The target was a CoA-binding domain-containing protein from Flavobacteriaceae.

Target sequence: MTDKKTLVMGASLKPRRYSYLAVKRLVNNGFETVGFGRVGGTLESAKITSNLEEIKRIQDIHTITLYLNKNNQEPYYEFIQNLLPKRVIFNPGTENPEFEAELREAGIEAIQACTLVMLAAGTY

Starting minibinder sequence: GMKVRDFFYSENEDGDLILLVDVYDPDEKDPDEAPKAVLAKASNIAKGEVDLEFLEVPSVFSKEVVEMIRRETIEFVQSLLQ

Structure prediction before any mutation:
């Protein structure tokens, strides 16, 4: 089913990247998936775009999963909050306690977790 | 050669442990070379046992590397049960 539409930030078309596998697993688990990354393209049924304005047009993003380190998150703080997702997942290596606190104050769930493990465990 | 760097894990609804095994080559010089991952399931942990099943394994891993990962993952899970 498609009830947790997911934006993958830091998405990649390089097969060796965790974000690449995450996009594939999200789609294969039936989640509507869109990616934002440096290089646009299509992976399975998910569109990956390098154009942030294309993401702003997407309604009802439930989950944002981050594959950006703390420093690379900084340009997107306002963008992420303005999307008003239900939750943001901070994958290993992306932890950002200060931003996580800001998200929680805005009513957005901030979770330090591995998306791939959540999908495989059935806890996504 | 290839080494295990870290384990990320969670329990599923059946009480099994689902693990992502983060594997890297400390001699790799390519800055674009991404870490490799093995997805595994450890079952029967409530009985104090570790029945390990690999869910996804990169095809480039040699038999020797796969066996190293299995051994280290079993040892890790056993340490969690202590």
């Amino acid at each position: 089913m498609t009830d947790k539409k997911t934006l993958v930030m830091g998405a990649s078309l390089k097969p060796r990247r965790y974000s690449y596998l995450a996009v594939k697993r999200l789609v294969n688990n039936g989640f509507e998936t869109v990616g934002f990354g440096r290089v646009g393209g299509t992976l399975e049924s998910a569109k990956i775009t390098s154009n942030l304005e294309e993401i702003k047009r997407i309604q009802d993003i439930h989950t944002i999963t981050l594959y950006l380190n703390k420093n690379n998150q900084e340009p997107y703080y306002e963008f992420i909050q303005n999307l008003l997702p239900k939750r943001v997942i901070f994958n290993p290596g992306t932890e950002n306690p200060e931003f996580e606190a800001e998200l929680r104050e805005a009513g957005i769930e901030a979770i330090q977790a591995c998306t791939l493990v959540m999908l495989a465990a059935g806890t996504y | 050669g290839m080494k295990v760097r870290d384990f990320f894990y969670s329990e599923n609804e059946d009480g099994d442990l689902i693990l992502l095994v983060d594997v890297y080559d400390p001699d790799e010089k390519d800055p674009d070379e991404a870490p490799k991952a093995v997805l595994a399931k450890a079952s029967n942990i409530a009985k104090g046992e570790v029945d390990l099943e690999f869910l996804e394994v990169p095809s480039v891993f040699s038999k020797e590397v796969v066996e190293m990962i299995r051994r280290e993952t079993i040892e890790f899970v056993q340490s969690l049960l202590q």

Nothing here was measured experimentally: all structures and binding effects are computational predictions.

## Variant 1: Pro35→Thr

With Pro35→Thr, the binder was predicted to grip the target about as well as the starting design. Proline, on the binder's third strand, rested against target Tyr18, and threonine did the same, suggesting that either small side chain could serve. Binder Asp32 also settled against target Lys14. The mutation was not kept.

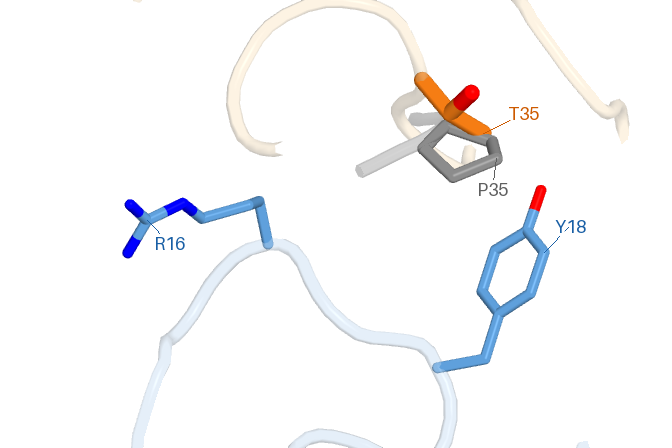
Pro35→Thr near target Arg16 and Tyr18, with the old side chain in gray, the new one in orange and target residues in blue. In every panel, a dashed line is a polar contact in that particular model; a bond that most other predictions lack is treated as absent in the text.

## Variant 2: Phe8→Met

Phe8→Met versus the best design so far: the predicted advantage went to the existing design, which was retained. Phenylalanine on the binder's first strand lay against target Pro92. Aromatic rings stack well on proline, which may have mattered, but the variant could not be placed reliably on the target, so its contacts were unknown.

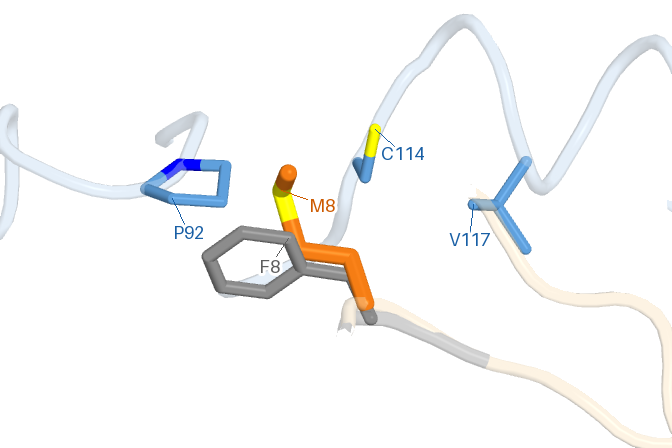
Phe8→Met with target Pro92, Cys114 and Val117.

## Variant 3: Phe8→Tyr and Lys36→Tyr

Relative to the best design so far, Phe8→Tyr with Lys36→Tyr did not appreciably alter the predicted association. Binder Tyr8 preserved the aromatic contact with target Pro92. On the third strand, binder Lys36 had sat near the similarly charged target Arg16, whereas Tyr36 lay against that arginine and hydrogen-bonded to it. The contacts did not explain why this brought no net gain. Neither mutation was kept.

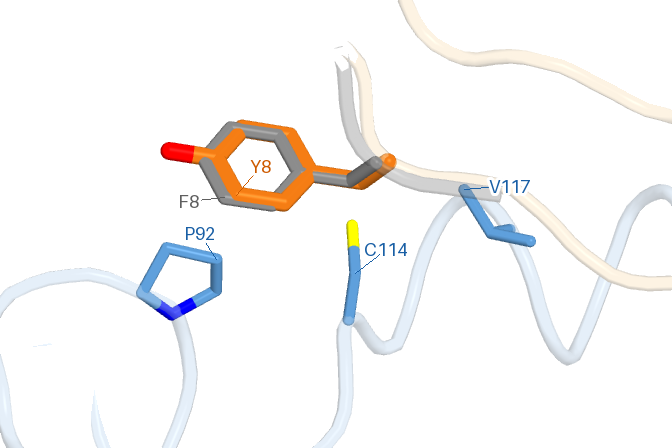
Phe8→Tyr with target Pro92, Cys114 and Val117.

## Variant 4: Tyr9→Glu and Asp32→Lys

When Tyr9→Glu and Asp32→Lys were introduced into the best design so far, predicted binding declined. Binder Tyr9, on the first strand, had only grazed target Val117, while binder Asp32, in a loop, had formed a salt bridge with target Lys14. Reversing that charge plausibly caused repulsion, but the variant's placement was uncertain and the two effects could not be separated. Both mutations were dropped.

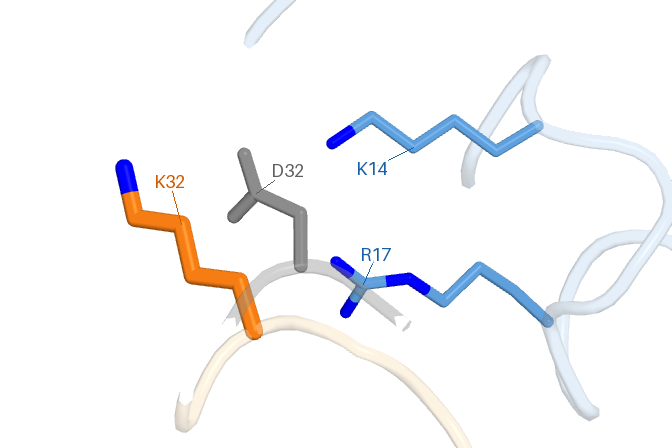
Asp32→Lys with target Lys14 and Arg17.

## Variant 5: Leu39→Phe

The computed annotation for Leu39→Phe was strongly affinity-enhancing. Leucine on the binder's third strand had just reached target Arg25. Phenylalanine nestled against Arg25, Leu116 and Ala120, all in target helices, and binder Asp22 gained close contact with target Tyr18. The larger ring probably covered nonpolar surface that leucine had left open, with its flat face also suiting the arginine side chain. This variant became the best design so far.

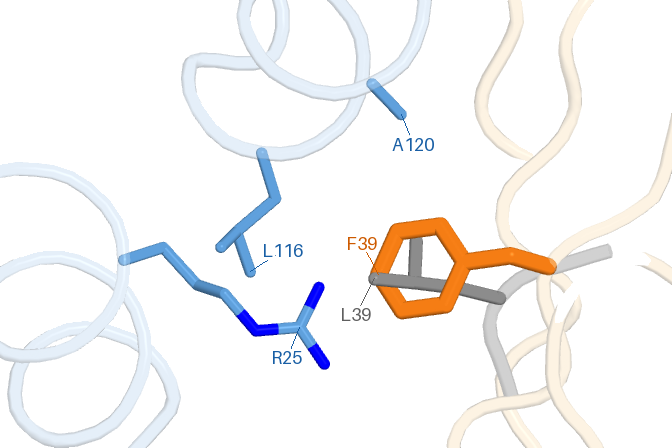
Leu39→Phe with target Arg25, Leu116 and Ala120.

## Variant 6: Pro35→Thr

Pro35→Thr, now in the binder carrying Phe39: essentially no change in predicted binding. Proline had contacted target Arg16 and Tyr18, while threonine met only Tyr18. Nearby, binder Asp32 gained a salt bridge to target Lys14 and binder Glu33 leaned on target Arg16, but binder Pro31 and Ala34 lost their respective contacts with target Arg16 and Pro15. These shifts may have cancelled out. The mutation was not kept.

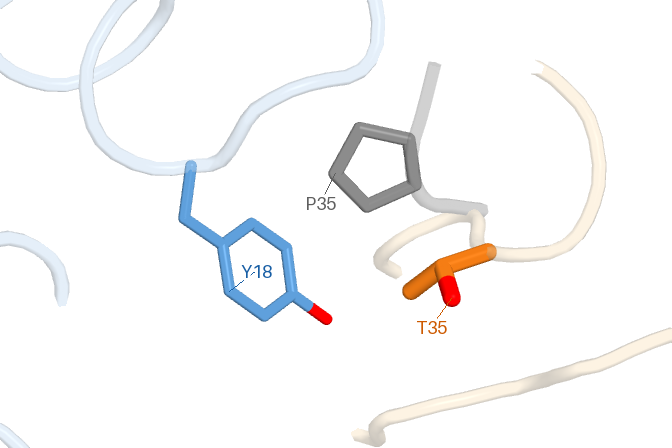
Pro35→Thr beside target Tyr18, with the old binder overlaid on the new pose.

## Variant 7: Asp22→Met

With Asp22→Met, the binder was predicted to grip the target far worse than the best design so far. Aspartate on the second strand had both touched target Tyr18 and hydrogen-bonded to it. Methionine kept the contact without the bond. Binder Leu20 and Pro35 also came away from Tyr18, and binder Pro31 lost its backbone hydrogen bond to target Arg16. The aspartate may therefore have held the tyrosine in position for its other partners, and it stayed in the design.

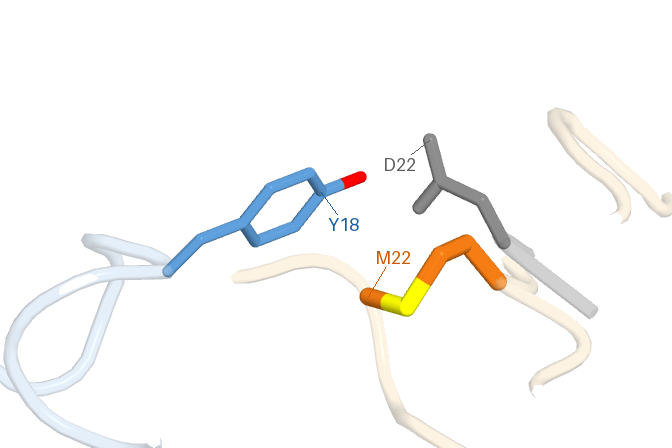
Asp22→Met with target Tyr18.

## Variant 8: Asp32→Lys

Asp32→Lys alone versus the best design so far: predicted binding favored the existing design. Here the loop aspartate had only skimmed target Lys14, Pro15 and Arg16. Lysine skimmed just Arg16, and binder Asp22 lost its snug fit against target Tyr18. With so little direct contact at stake, the likely cost was putting a positive charge beside a positively charged target loop. The mutation was dropped.

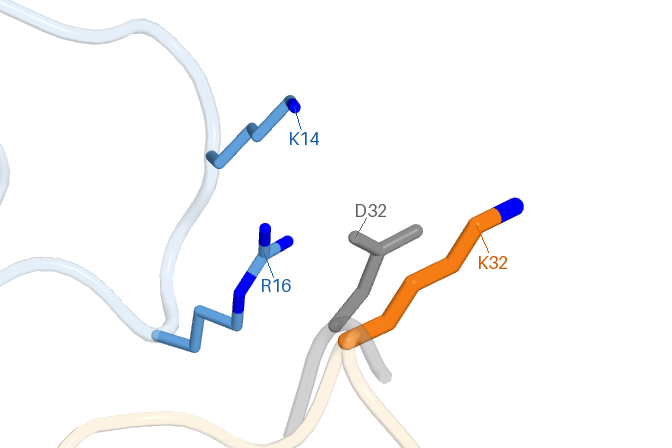
Asp32→Lys with target Lys14 and Arg16.

## Variant 9: Pro31→Gln

Relative to the best design so far, Pro31→Gln left the modelled association about the same. The backbone of this binder loop residue had hydrogen-bonded to target Arg16, whereas glutamine made no consistent contact. Binder Ala34 also parted from target Pro15. Both lost interactions apparently contributed little. The mutation was not kept.

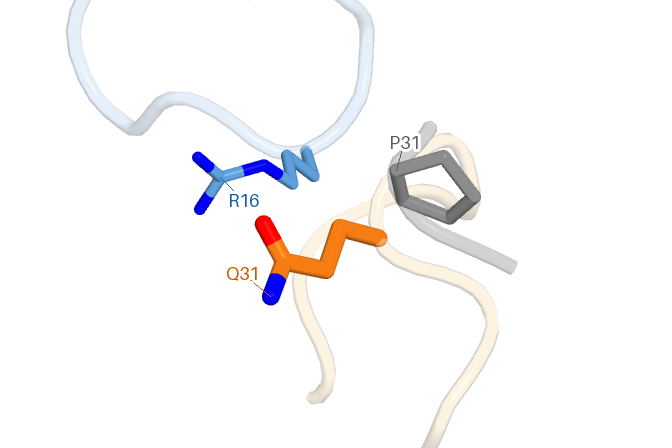
Pro31→Gln with target Arg16.

## Variant 10: Ile18→Thr

When Ile18→Thr was introduced into the best design so far, predicted binding held steady. On the binder's second strand, both side chains sat against target Val117, Ala120 and Ala121, perhaps because threonine shares isoleucine's branched shape and retains a methyl group. Binder Asp32 gained a salt bridge to target Arg16, while binder Pro31 lost its hydrogen bond there and binder Asn12 left target Ala121. Isoleucine was retained.

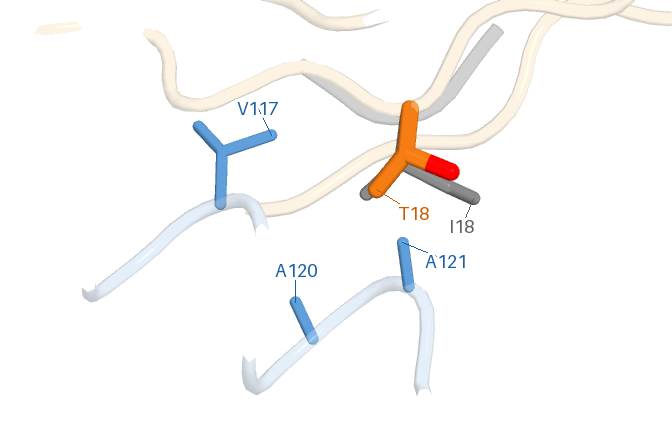
Ile18→Thr with target Val117, Ala120 and Ala121.

## Variant 11: Ser10→Trp and Asp32→Trp

The computed annotation for Ser10→Trp with Asp32→Trp was strongly affinity-reducing. Binder Ser10, on the first strand, had brushed target Val117, Ala121 and Thr123, while Trp10 pressed against target Ala113 and Val117. Binder Trp32 lay on target Lys14 and Pro15, which aspartate had only grazed. Meanwhile, binder Asn12, Ile18 and Ala37 lost contact with target Ala121, Ala120 and Tyr18, respectively. The added bulk may have displaced the binder's strands, though neither mutation could be blamed individually. Both were dropped.

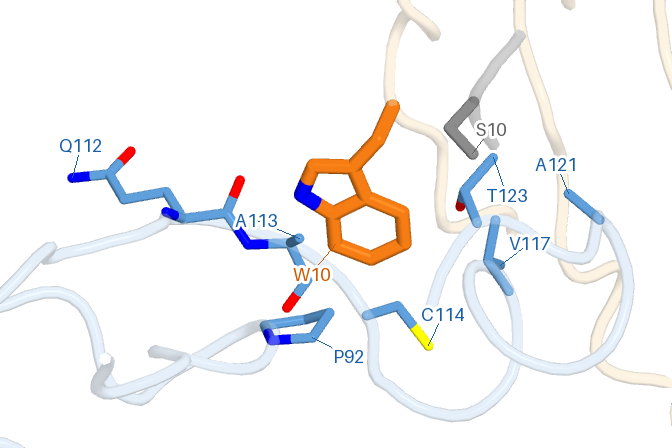
Ser10→Trp with surrounding target residues, including Ala113, Val117, Ala121 and Thr123.

## Variant 12: Glu13→Lys

Glu13→Lys: a better predicted binder than the best design so far. Neither side chain at this binder loop position made a lasting contact with the target, so the contacts did not explain the gain. A longer-range electrostatic effect was one possibility. Lys13 was carried forward with Phe39.

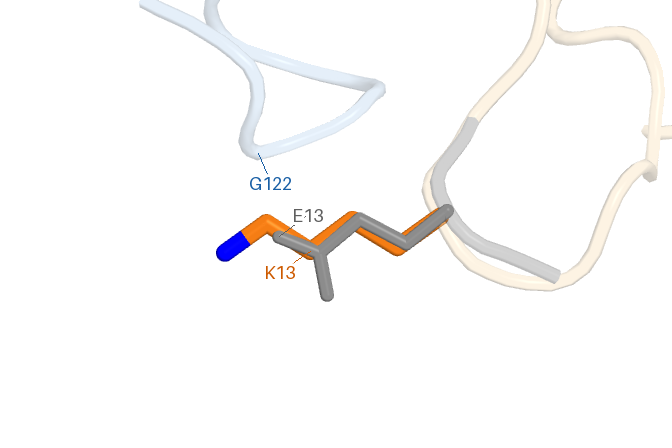
Glu13→Lys with target Gly122.

## Variant 13: Pro35→Thr and Lys36→Tyr

With Pro35→Thr and Lys36→Tyr, the binder was predicted to grip the target better than the best design so far. Binder Thr35 kept proline's contact with target Tyr18 but gave up target Arg16. Binder Tyr36 lay against that arginine, whereas lysine had lacked a stable partner. Binder Asp32 also formed salt bridges with target Lys14 and Arg17, although binder Ile18 drew away from target Val117.

Pro35→Thr alone had been neutral in earlier designs, as had Lys36→Tyr paired with Phe8→Tyr. The gain may thus have depended on the combination or on the surrounding design. Both mutations were carried forward.

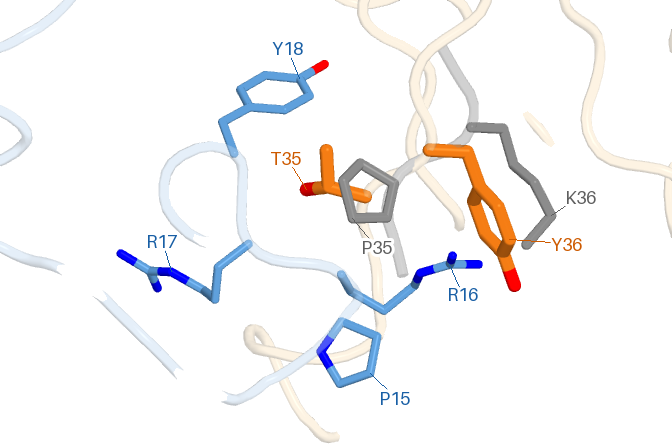
Pro35→Thr and Lys36→Tyr with target Pro15, Arg16, Arg17 and Tyr18.

## Variant 14: Ser10→Ala

Ser10→Ala versus the best design so far: a tie in predicted binding. Serine had made glancing contact with target Val117, and alanine was similarly marginal against target Val117 and Ala121. Binder Glu33 exchanged close packing with target Arg16 for a salt bridge. The serine hydroxyl appeared dispensable, but the mutation offered no gain and was not kept.

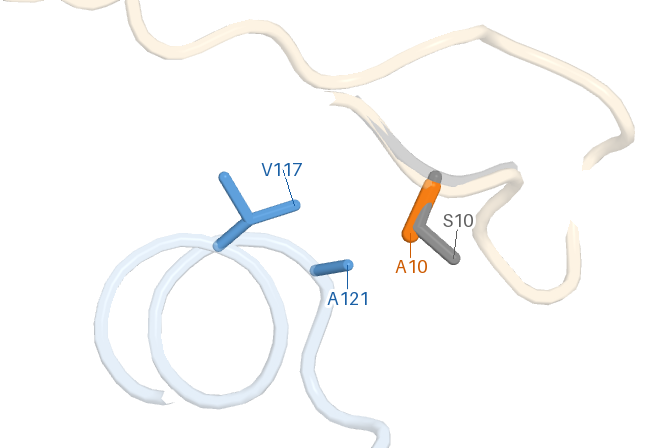
Ser10→Ala with target Val117 and Ala121.

## Variant 15: Leu20→Asp

Relative to the best design so far, Leu20→Asp greatly weakened the predicted association. Leucine on the binder's second strand had fitted against target Tyr18 and Leu116. Aspartate stayed against Tyr18 and hydrogen-bonded to it but lost Leu116, and binder Phe39 lost target Leu21 and Ala120. Placing a charge in this nonpolar region probably cost much more than was recovered from the hydrogen bond or from a new salt bridge between binder Glu33 and target Arg16. The mutation was dropped.

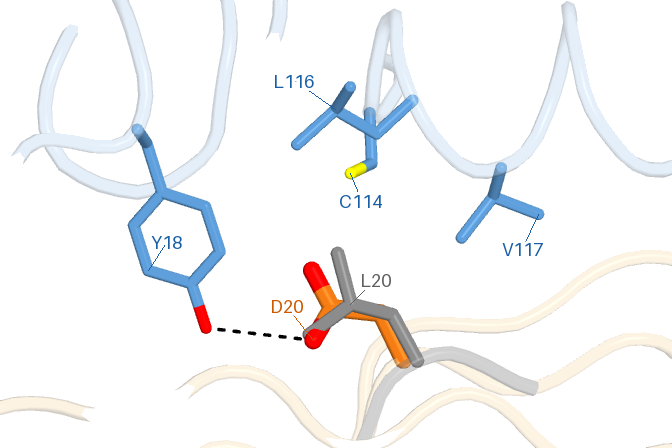
Leu20→Asp with target Tyr18, Cys114, Leu116 and Val117.

## Variant 16: Ser10→Gly

When Ser10→Gly was introduced into the best design so far, computed binding held steady. Glycine, like serine, only brushed target Val117. Together with the alanine result, this suggested that the side chain at binder position 10 contributed little. Serine was retained.

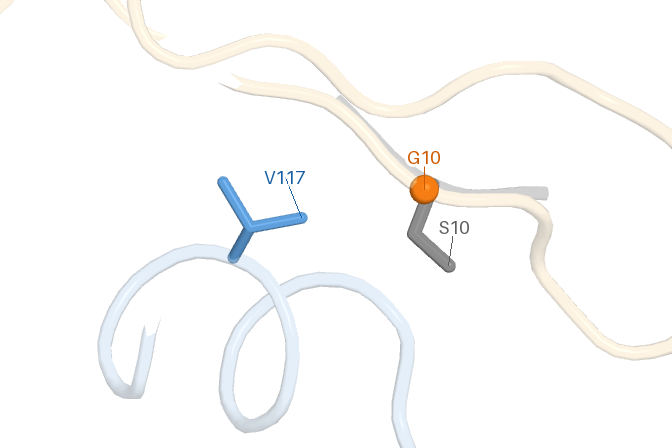
Ser10→Gly with target Val117.

## Variant 17: Phe8→Trp and Asp32→Gly

The computed annotation for Phe8→Trp with Asp32→Gly was affinity-neutral. Binder Trp8 kept phenylalanine's contacts with target Pro92 and Cys114 and also reached target Tyr18. Binder Gly32 gave up the salt bridges to target Lys14 and Arg17, merely skimming Arg16 and Arg17. A gain at one position may have offset a loss at the other, or both effects may have been small. Neither mutation was kept.

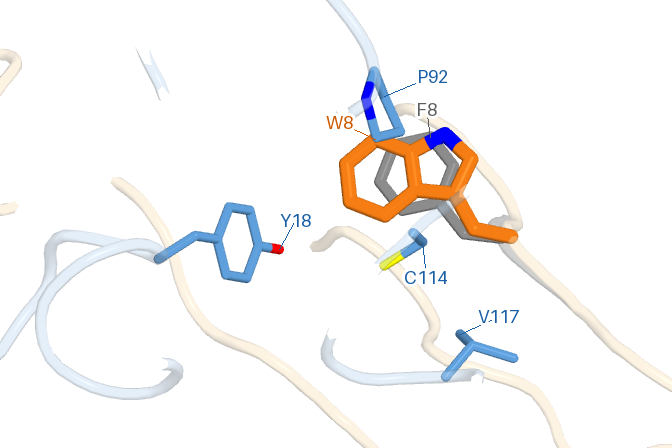
Phe8→Trp with target Tyr18, Pro92, Cys114 and Val117.

## Variant 18: Asp22→Trp

Asp22→Trp: a worse predicted binder than the best design so far. Tryptophan lay against target Tyr18 but lacked aspartate's hydrogen bond to it, although the backbone of binder Tyr36 gained one to the same residue. As with methionine, contact from a larger, mostly nonpolar side chain seemed a poor substitute for a compact hydrogen-bond acceptor. The mutation was dropped.

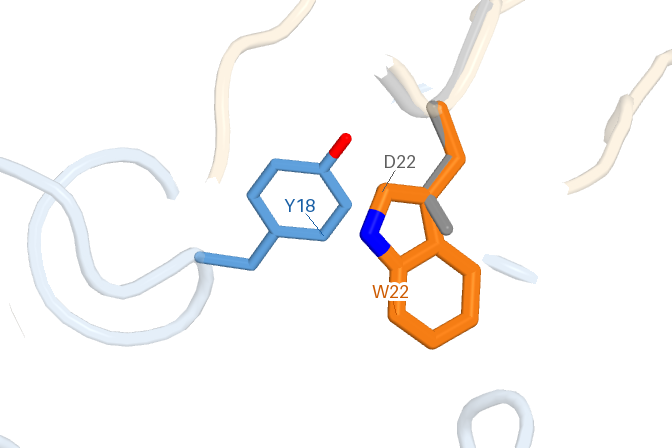
Asp22→Trp with target Tyr18.

## The overall best design

The best design of the series was variant 13, carrying Glu13→Lys, Pro35→Thr, Lys36→Tyr and Leu39→Phe. It was predicted to bind far better than the starting design, and its interface was modelled with confidence.

Final sequence: GMKVRDFFYSENKDGDLILLVDVYDPDEKDPDEATYAVFAKASNIAKGEVDLEFLEVPSVFSKEVVEMIRRETIEFVQSLLQ

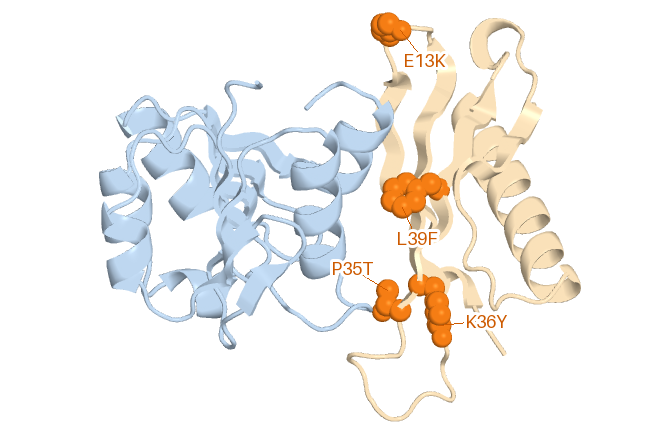
The whole final complex, with the target in pale blue, the binder in pale orange and side chains that differ from the start as orange spheres.

## What this target wants from a binder

The predictions favored nonpolar coverage of the target's helices, combined with a hydrogen bond to target Tyr18. Phenylalanine at binder position 39 gave the largest gain and ended up against target Leu21, Arg25, Leu116 and Ala120. Binder position 20 favored hydrophobic leucine, spanning target Tyr18 and Leu116, and position 22 favored aspartate as the tyrosine's hydrogen-bond partner. An aromatic ring at binder position 8 appeared to suit target Pro92, while position 18 accepted either isoleucine or threonine.

Along the target's basic loop, the predictions favored binder Thr35 and Tyr36 together, with the ring against target Arg16. Binder Asp32 complemented target Lys14 and Arg17, although its salt bridges were not shown to be essential. Elsewhere, lysine was preferred to glutamate at binder position 13 for reasons that remained unclear. Binder Asn12, Glu33, Ala37 and Glu56 also contacted the target, the last through a salt bridge to target Arg25, but were never varied.

The changes to avoid, according to the predictions, were aspartate at binder position 20, large nonpolar side chains at 22, a positive charge at 32, methionine at 8, and tryptophans at 10 and 32 together. Small residues sufficed at position 10, and new contacts did not make up for disturbing the fit around target Tyr18 and Leu116.